Client: My target is a bacterial monooxygenase, or possibly one domain of it: MSAEQGTYDWVGIVMAKSAEGDSVARVLGRREDVEVIEQPSFWEIKARDRLVIDFDDVSEELGFEVDGYAIQHEMSTHYGRLVATDDALMLFSDPLEAMEHLSR

My starting nanobody, numbered sequentially along the chain, is: QVQLQESGGGLEQAGDSLRLSCAASGLTDSRAWMGWFRQAPGKEREFVAYIKWSSGITYYTNSVKGRFTISRDNAKNTVYLQMNSLKPEDTAVYYCARNRRLPTGTSGDPDTYWGQGTQVTVSS

Folding the sequences together gives this model.
Amino acid sequence: MSAEQGTYDWVGIVMAKSAEGDSVARVLGRREDVEVIEQPSFWEIKARDRLVIDFDDVSEELGFEVDGYAIQHEMSTHYGRLVATDDALMLFSDPLEAMEHLSR
Amino acid sequence: QVQLQESGGGLEQAGDSLRLSCAASGLTDSRAWMGWFRQAPGKEREFVAYIKWSSGITYYTNSVKGRFTISRDNAKNTVYLQMNSLKPEDTAVYYCARNRRLPTGTSGDPDTYWGQGTQVTVSS
């Protein structure tokens, strides 16, 4: 990897094509800074630097309440540093930014 | 219905600090995101910072990270933007904004509640 690529890295998640996964893909796919790639059996959802999955946003889209455990159950993998809070899953390429949220 | 009132804008010199305030009135949904957008002359409106009202989770645009801090005071229904190490490129009209969901783009969403805006001008 060149030094300029190491300045800004992708973060992302791979979600099953379930009710939860589809809802996450729809919610995040509305953002200008998020790329959603549909594959035959899964969604890849990625962004540069950071990604925020707000549980209230996903719950509204889905039509019932979900938490981080429900979303992660449908997530086969991720890349970037994942921080789970009571209100959101967040992914960061910068470990210092991720550390700002661990004391919550 | 939500009404937003900004205050604290002004003329500053580069390197100075300024704090913007946005008082929210009406029913405040704890699920909401509140934040700041700005629009410089001849540019599109861009997001600056968001805070989730219920949790205090914050999110910043890269150009202000480390210099600006968003915070909230639940008792006063007020959001603040502390702007340190101001630069001339921070010159813009700053808008307080409130969204039900995390905003989807740099210019906000169709259902965004906007304040009237407050001018920040930074001279070199």
């Amino acid at each position: 990897m060149s030094a300029e690529q190491g300045t800004y890295d992708w973060v992302g998640i791979v979600m099953a094509k379930s009710a939860e996964g589809d809802s996450v893909a729809r919610v995040l796919g509305r953002r200008e800074d998020v790329e959603v790639i549909e594959q035959p059996s899964f969604w890849e959802i990625k962004a540069r630097d950071r990604l925020v999955i707000d549980f209230d946003d996903v719950s509204e889209e889905l039509g019932f309440e979900v938490d981080g455990y429900a979303i992660q159950h449908e997530m086969s993998t991720h890349y970037g540093r994942l921080v789970a809070t009571d209100d959101a899953l967040m992914l960061f390429s910068d470990p210092l930014e991720a550390m700002e949220h661990l004391s919550r | 219905q939500v009404q937003l009132q900004e205050s604290g804008g002004g003329l500053e010199q580069a390197g100075d600090s300024l704090r913007l305030s946005c008082a929210a009135s009406g029913l405040t949904d704890s699920r909401a995101w509140m934040g700041w957008f700005r629009q410089a002359p001849g540019k599109e409106r861009e997001f600056v910072a968001y805070i989730k009202w219920s949790s205090g989770i914050t999110y910043y645009t890269n150009s202000v990270k480390g210099r600006f801090t968003i915070s909230r005071d639940n008792a006063k229904n007020t959001v603040y933007l502390q702007m340190n190490s101001l630069k001339p490129e921070d010159t813009a009209v700053y808008y307080c904004a409130r969204n039900r969901r995390l905003p989807t783009g740099t210019s906000g969403d169709p259902d965004t509640y906007w304040g009237q805006g407050t001018q920040v001008t930074v001279s070199s």

Where does it sit?

Consultant: On a largely charged surface. The target presents acidic Asp54, Asp56, Asp57 and Glu60, a stretch running Arg30, Arg31, Glu32 and Asp33, and a strand bearing Arg50 and Val52. All structures and binding changes here come from computer prediction, and none is measured.

Client: What about Pro103Glu in CDR3? The proline's backbone hydrogen-bonds to target Arg31.

Consultant: That is a predicted gain, and the mutant becomes the working design. Glu103 rests against target Arg30 and forms a salt bridge with it, so charge pairing probably helps, although neighboring contacts also shift.

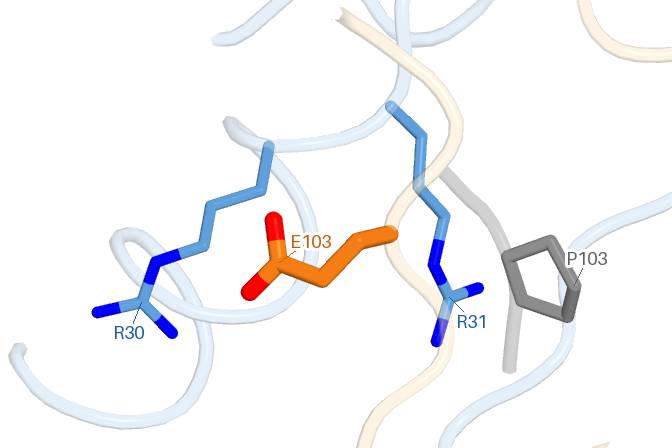
Pro103Glu beside target Arg30 and Arg31, with the old side chain gray, the new one orange and target residues blue. The close-ups each come from a single predicted structure, whose polar contacts are dashed; the text follows the consensus of the predictions, so the two can differ.

Client: And Ser54Arg in CDR2, where the serine grazes target Asp56?

Consultant: It is predicted to be very damaging, and no reliable binding pose emerges. Arginine seems a natural partner for aspartate, so the contacts leave this unexplained.

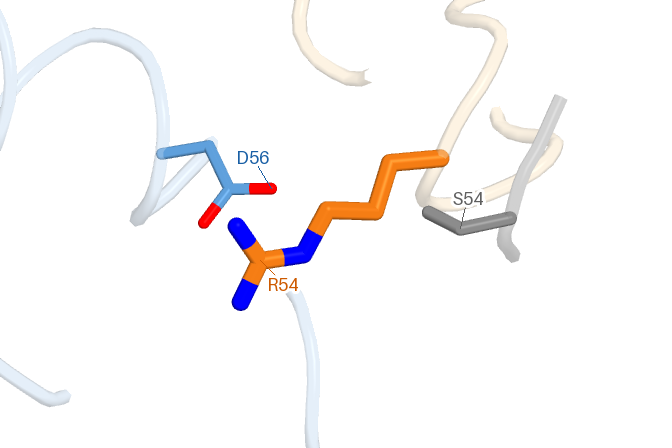
Ser54Arg near target Asp56.

Client: Suppose it comes as Arg31Lys/Ser54Arg/Thr58Asp? Binder Arg31, in CDR1, forms salt bridges with target Asp56 and Glu65, while Thr58 has no lasting contact.

Consultant: A large predicted loss, with the placement uncertain. Ser54Arg does that alone, so the other edits cannot be judged.

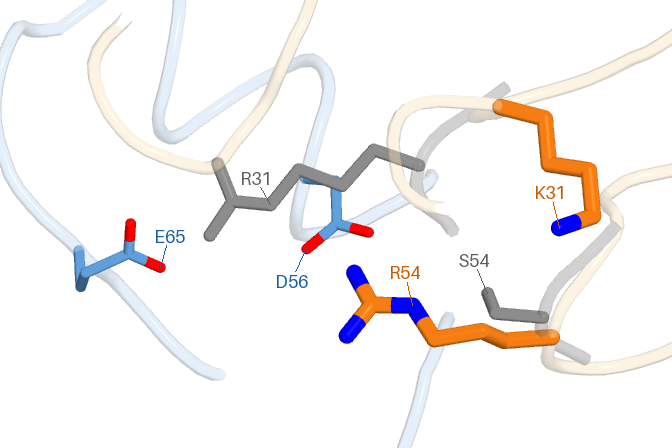
Arg31Lys and Ser54Arg overlaid on the earlier pose, with target Asp56 and Glu65.

Client: How about Trp33Leu in CDR1? The tryptophan lies against target Asp54 and hydrogen-bonds to Asp57.

Consultant: This is computed to be strongly unfavorable, leaving no dependable pose. Leucine has neither a ring nor a side-chain hydrogen-bond donor, and probably suits these acids poorly.

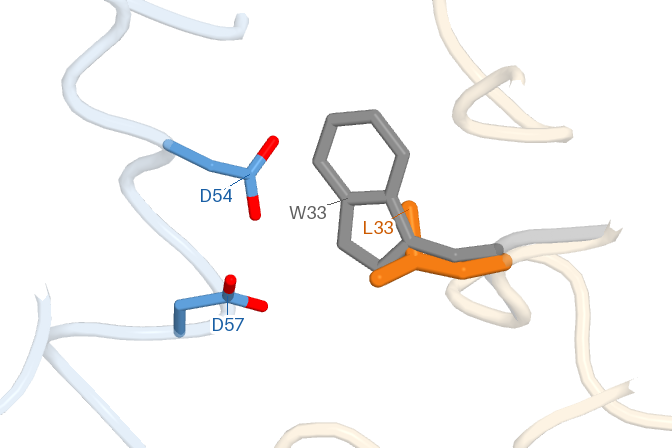
Trp33Leu overlaid on the earlier pose, with target Asp54 and Asp57.

Client: Take Ile57Thr/Tyr59Trp/Arg101Asn. Ile57 brushes target Val52, Asp87 and Ala88. Tyr59 contacts target Arg31 and Val52 and hydrogen-bonds to Asp33. Arg101 pairs with target Glu61, close to the like-charged Arg30.

Consultant: Together they bring a large predicted loss and no settled pose. Altered CDR2 packing or the missing CDR3 charge could be responsible.

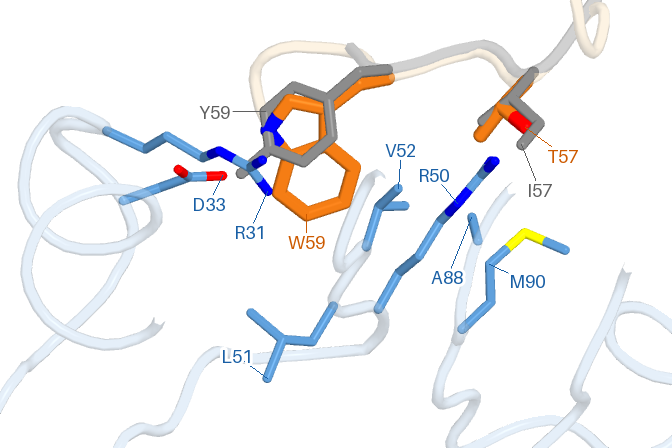
Tyr59Trp and Ile57Thr overlaid on the earlier pose, with target Arg31, Asp33, Arg50 and Val52 among the residues drawn.

Client: And Tyr59Gln/Arg101Tyr/Gly105Leu? Tyr59 and Arg101 have those same contacts, and Gly105 skims target Arg30 and Glu32.

Consultant: The combination is predicted to be severely damaging, with no clear docking. It removes a ring and a charge while adding bulk at a glycine, and those effects cannot be separated.

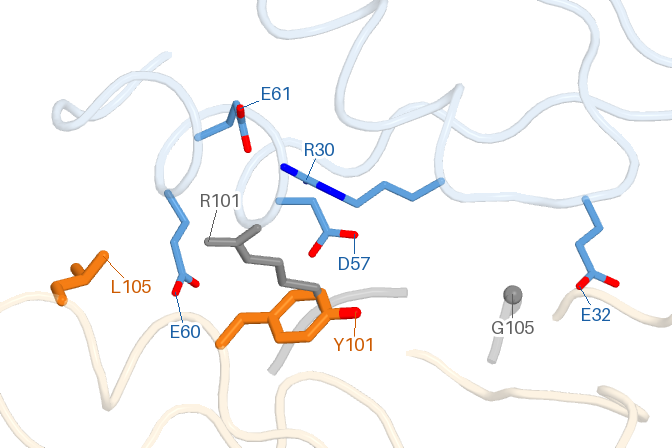
Arg101Tyr and Gly105Leu overlaid on the earlier pose, with target Arg30, Glu32, Asp57, Glu60 and Glu61.

Client: What does Arg101Trp do alone, replacing the partner of target Glu61?

Consultant: It gives a large predicted loss, and the pose becomes unreliable. Despite target Arg30 nearby, this position seems to need a flexible, positive side chain for the neighboring acids.

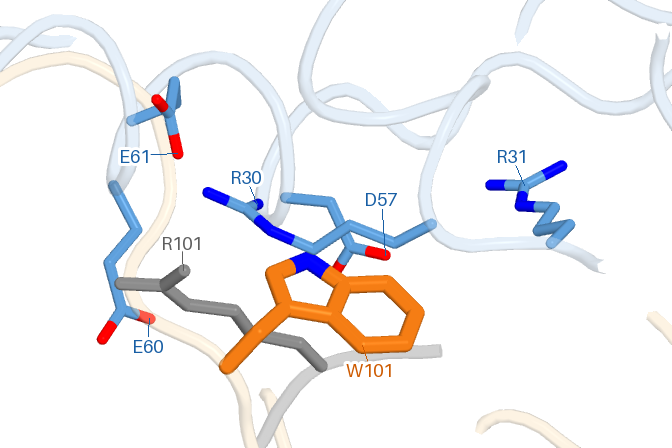
Arg101Trp overlaid on the earlier pose, with target Arg30, Arg31, Asp57, Glu60 and Glu61.

Client: Consider Glu103Pro/Gly108Asp/Asp109Ser. Glu103 pairs with target Arg30, and the other two make no consistent contact.

Consultant: That is computed to be unfavorable. Proline regains its backbone bond to target Arg31, but the salt bridge goes, as do hydrogen bonds from binder Trp33 and Thr104. Positions 108 and 109 stay off the target, making the reversal at 103 the likeliest cause, though it is not isolated.

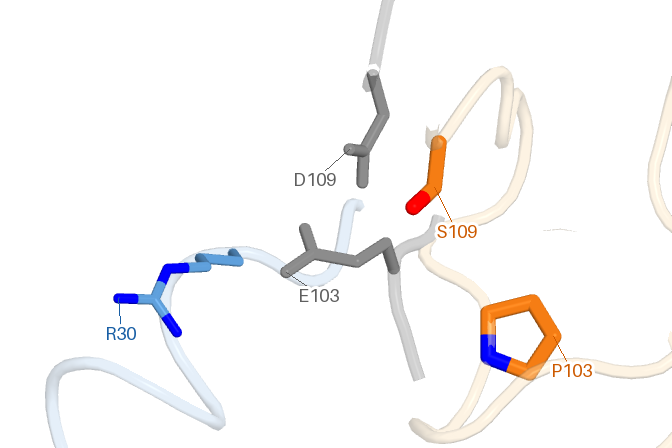
Glu103Pro and Asp109Ser, with target Arg30.

Client: What of Trp33His/Lys52Arg/Leu102Lys? Trp33 meets target Asp54 and Asp57, and Lys52 forms salt bridges with Asp54 and Asp56. Leu102 leans on target Arg31, its backbone bonding to Asp57.

Consultant: The predicted loss is large, with no trustworthy pose. Lysine beside target Arg31 might be repelled, but any of the edits could contribute.

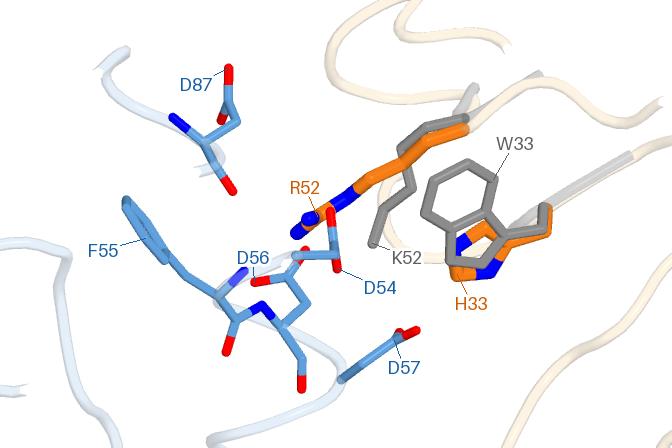
Lys52Arg and Trp33His overlaid on the earlier pose, with target Asp54, Phe55, Asp56, Asp57 and Asp87.

Client: And Arg31Asn/Lys52Tyr/Arg101Tyr? The old residues pair with target Asp56 and Glu65, Asp54 and Asp56, and Glu61, respectively.

Consultant: It is computed to be highly unfavorable and finds no convincing placement. Stripping so much positive charge from opposite an acidic surface is the probable reason.

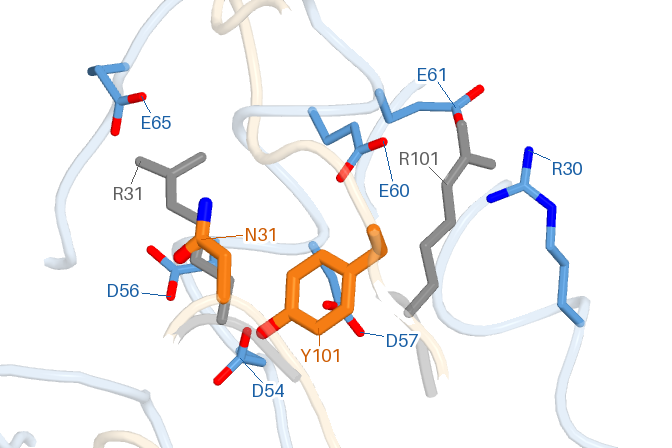
Arg101Tyr and Arg31Asn overlaid on the earlier pose, with target Asp56, Glu61 and Glu65 among the residues drawn.

Client: How about Trp33Tyr/Asn99Ser/Arg101Lys? Trp33 touches target Asp54 and Asp57, Asn99 has no regular partner, and Arg101 pairs with Glu61.

Consultant: A large predicted gain makes this the working design. Tyr33 sits against target Asp57 and hydrogen-bonds to it, while Ser99 makes no lasting contact. Lys101 gives up Glu61 and lies along target Arg30, whose backbone now bonds to that of binder Thr104. The smaller side chains may let the loops seat better, but this mutant cannot apportion credit.

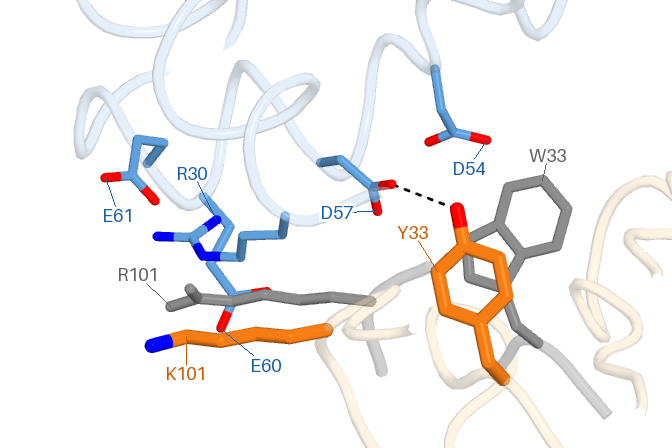
Arg101Lys and Trp33Tyr, with target Arg30, Asp54, Asp57, Glu60 and Glu61.

Client: What happens with Tyr33Trp alone, undoing the tyrosine that meets target Asp57?

Consultant: The reversal is predicted to be very damaging. Tryptophan still hydrogen-bonds to Asp57 but rests on Asp54 instead. So tyrosine itself matters here, perhaps because its smaller ring and hydroxyl fit Asp57 better.

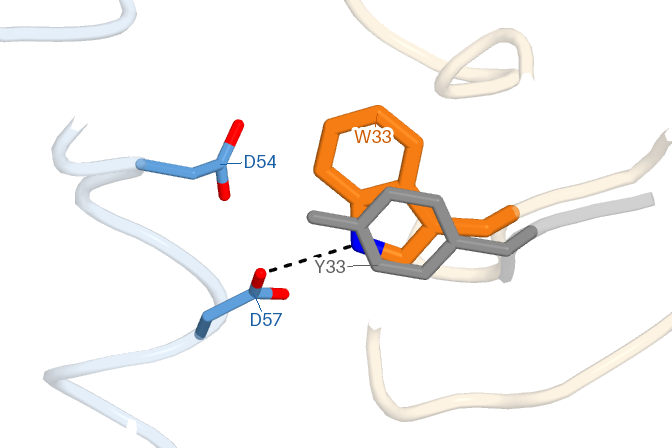
Tyr33Trp with target Asp54 and Asp57.

Client: And Ile57Gly? The isoleucine only lightly touches target Arg50, Val52, Ala88 and Met90.

Consultant: There is a large predicted loss and no well-defined pose. Even light cover over this hydrophobic patch may count, or glycine may loosen CDR2.

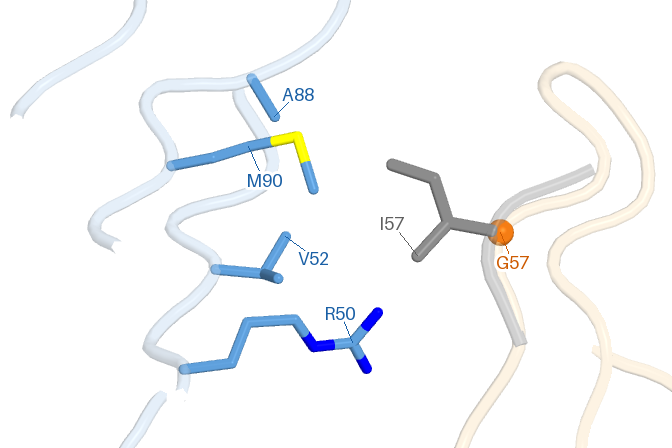
Ile57Gly overlaid on the earlier pose, with target Arg50, Val52, Ala88 and Met90.

Client: What about Lys101Glu, given that the lysine lies against target Arg30?

Consultant: That is computed to be strongly unfavorable, with the docking left uncertain. Glutamate could pair with Arg30, but repulsion from target Glu60 and nearby acids probably outweighs that.

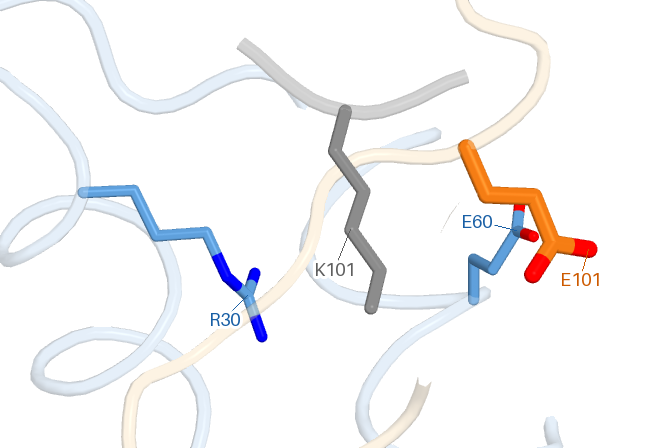
Lys101Glu overlaid on the earlier pose, with target Arg30 and Glu60.

Client: And Thr104Tyr in CDR3? The threonine hydrogen-bonds to the backbone of target Arg30 and Glu32.

Consultant: It brings a predicted loss. Tyrosine lies on target Arg31, but those hydrogen bonds disappear and binder Lys101 stops resting on Arg30. The ring probably pushes the loop off the target backbone.

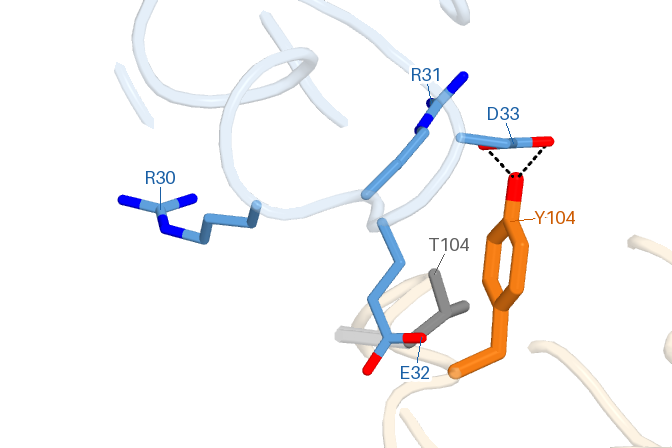
Thr104Tyr with target Arg30, Arg31, Glu32 and Asp33.

Client: How does Tyr59His fare? The tyrosine rests on target Arg31.

Consultant: It is predicted to be heavily damaging. Histidine contacts target Val52 instead, suggesting that the longer tyrosine is needed to reach Arg31.

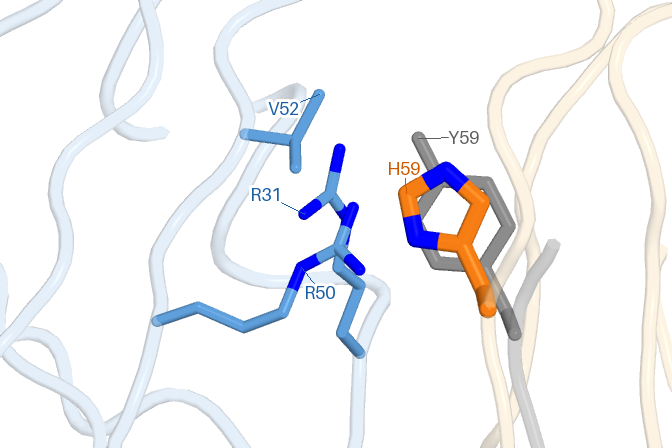
Tyr59His with target Arg31, Arg50 and Val52.

Client: Take Thr58Leu/Ser99Asn/Lys101Arg. Thr58 bonds through its backbone to target Arg50, Ser99 has no stable contact, and Lys101 lies along Arg30.

Consultant: The result is a large predicted loss. The edited positions keep their contacts, yet binder Thr104 loses its backbone bond to target Arg30. That hints that Ser99 or Lys101 helps position CDR3, though Leu58 could share the blame.

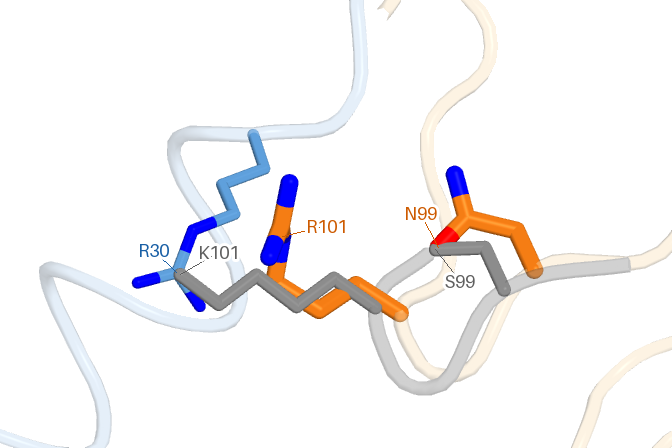
Lys101Arg and Ser99Asn, with target Arg30.

Client: What does Ser54Arg do in the present working design? The serine still just grazes target Asp56.

Consultant: Here it is predicted to be advantageous, and it is kept. Arg54 forms a salt bridge with target Asp56 and rests against Asp87, while binder Lys52 also settles onto Asp56. The same edit is a large predicted loss before Trp33Tyr/Asn99Ser/Arg101Lys, so those edits may establish a pose that accommodates arginine.

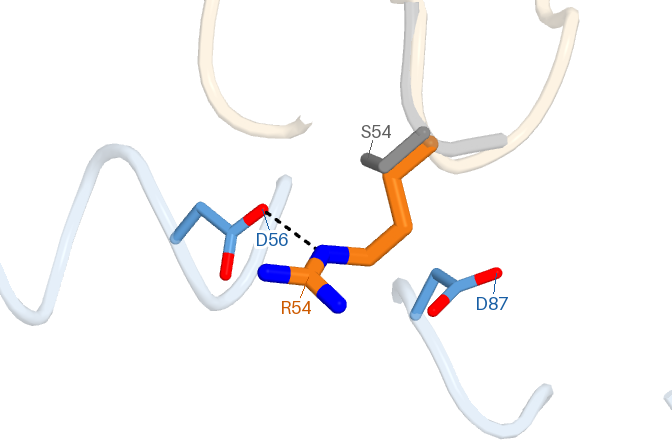
Ser54Arg with target Asp56 and Asp87.

Client: Which design comes out best overall?

Consultant: The one carrying Trp33Tyr/Ser54Arg/Asn99Ser/Arg101Lys/Pro103Glu, a large predicted gain over the start, with a confidently modelled interface. Its sequence is: QVQLQESGGGLEQAGDSLRLSCAASGLTDSRAYMGWFRQAPGKEREFVAYIKWRSGITYYTNSVKGRFTISRDNAKNTVYLQMNSLKPEDTAVYYCARSRKLETGTSGDPDTYWGQGTQVTVSS

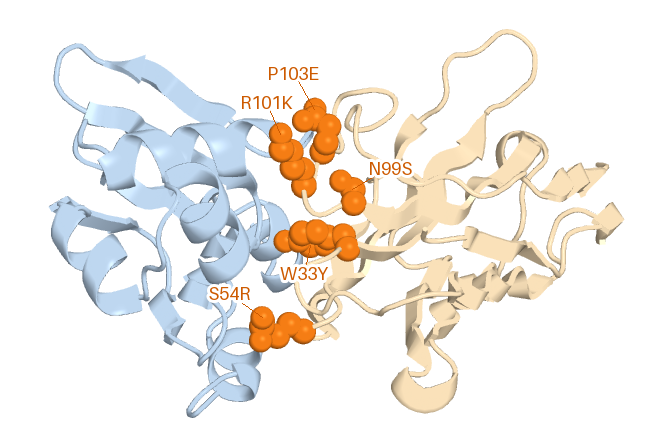
The final complex, with the target pale blue, the binder pale orange and side chains that differ from the start as orange spheres.

Client: So what does this target want?

Consultant: The predictions favor positive side chains facing its acids: binder Arg31 for Glu65, Lys52 for Asp54, Asp56 and Asp57, and Arg100 for Glu60. Arg54 adds a partner for Asp56, but is favored only in the design with Tyr33, Ser99 and Lys101. Tyrosine is preferred at binder position 33, against target Asp57, and at 59, against target Arg31, with Ile57 covering target Val52 and Met90.

In CDR3, they favor Lys101 and Glu103 alongside target Arg30, although Glu103 ends up touching it without a salt bridge. Small Thr104 and Gly105 bond to the target backbone. They disfavor leucine or tryptophan at binder position 33, glycine at 57, histidine at 59, an acid or bulky ring at 101, tyrosine at 104, and wholesale removal of positive charge.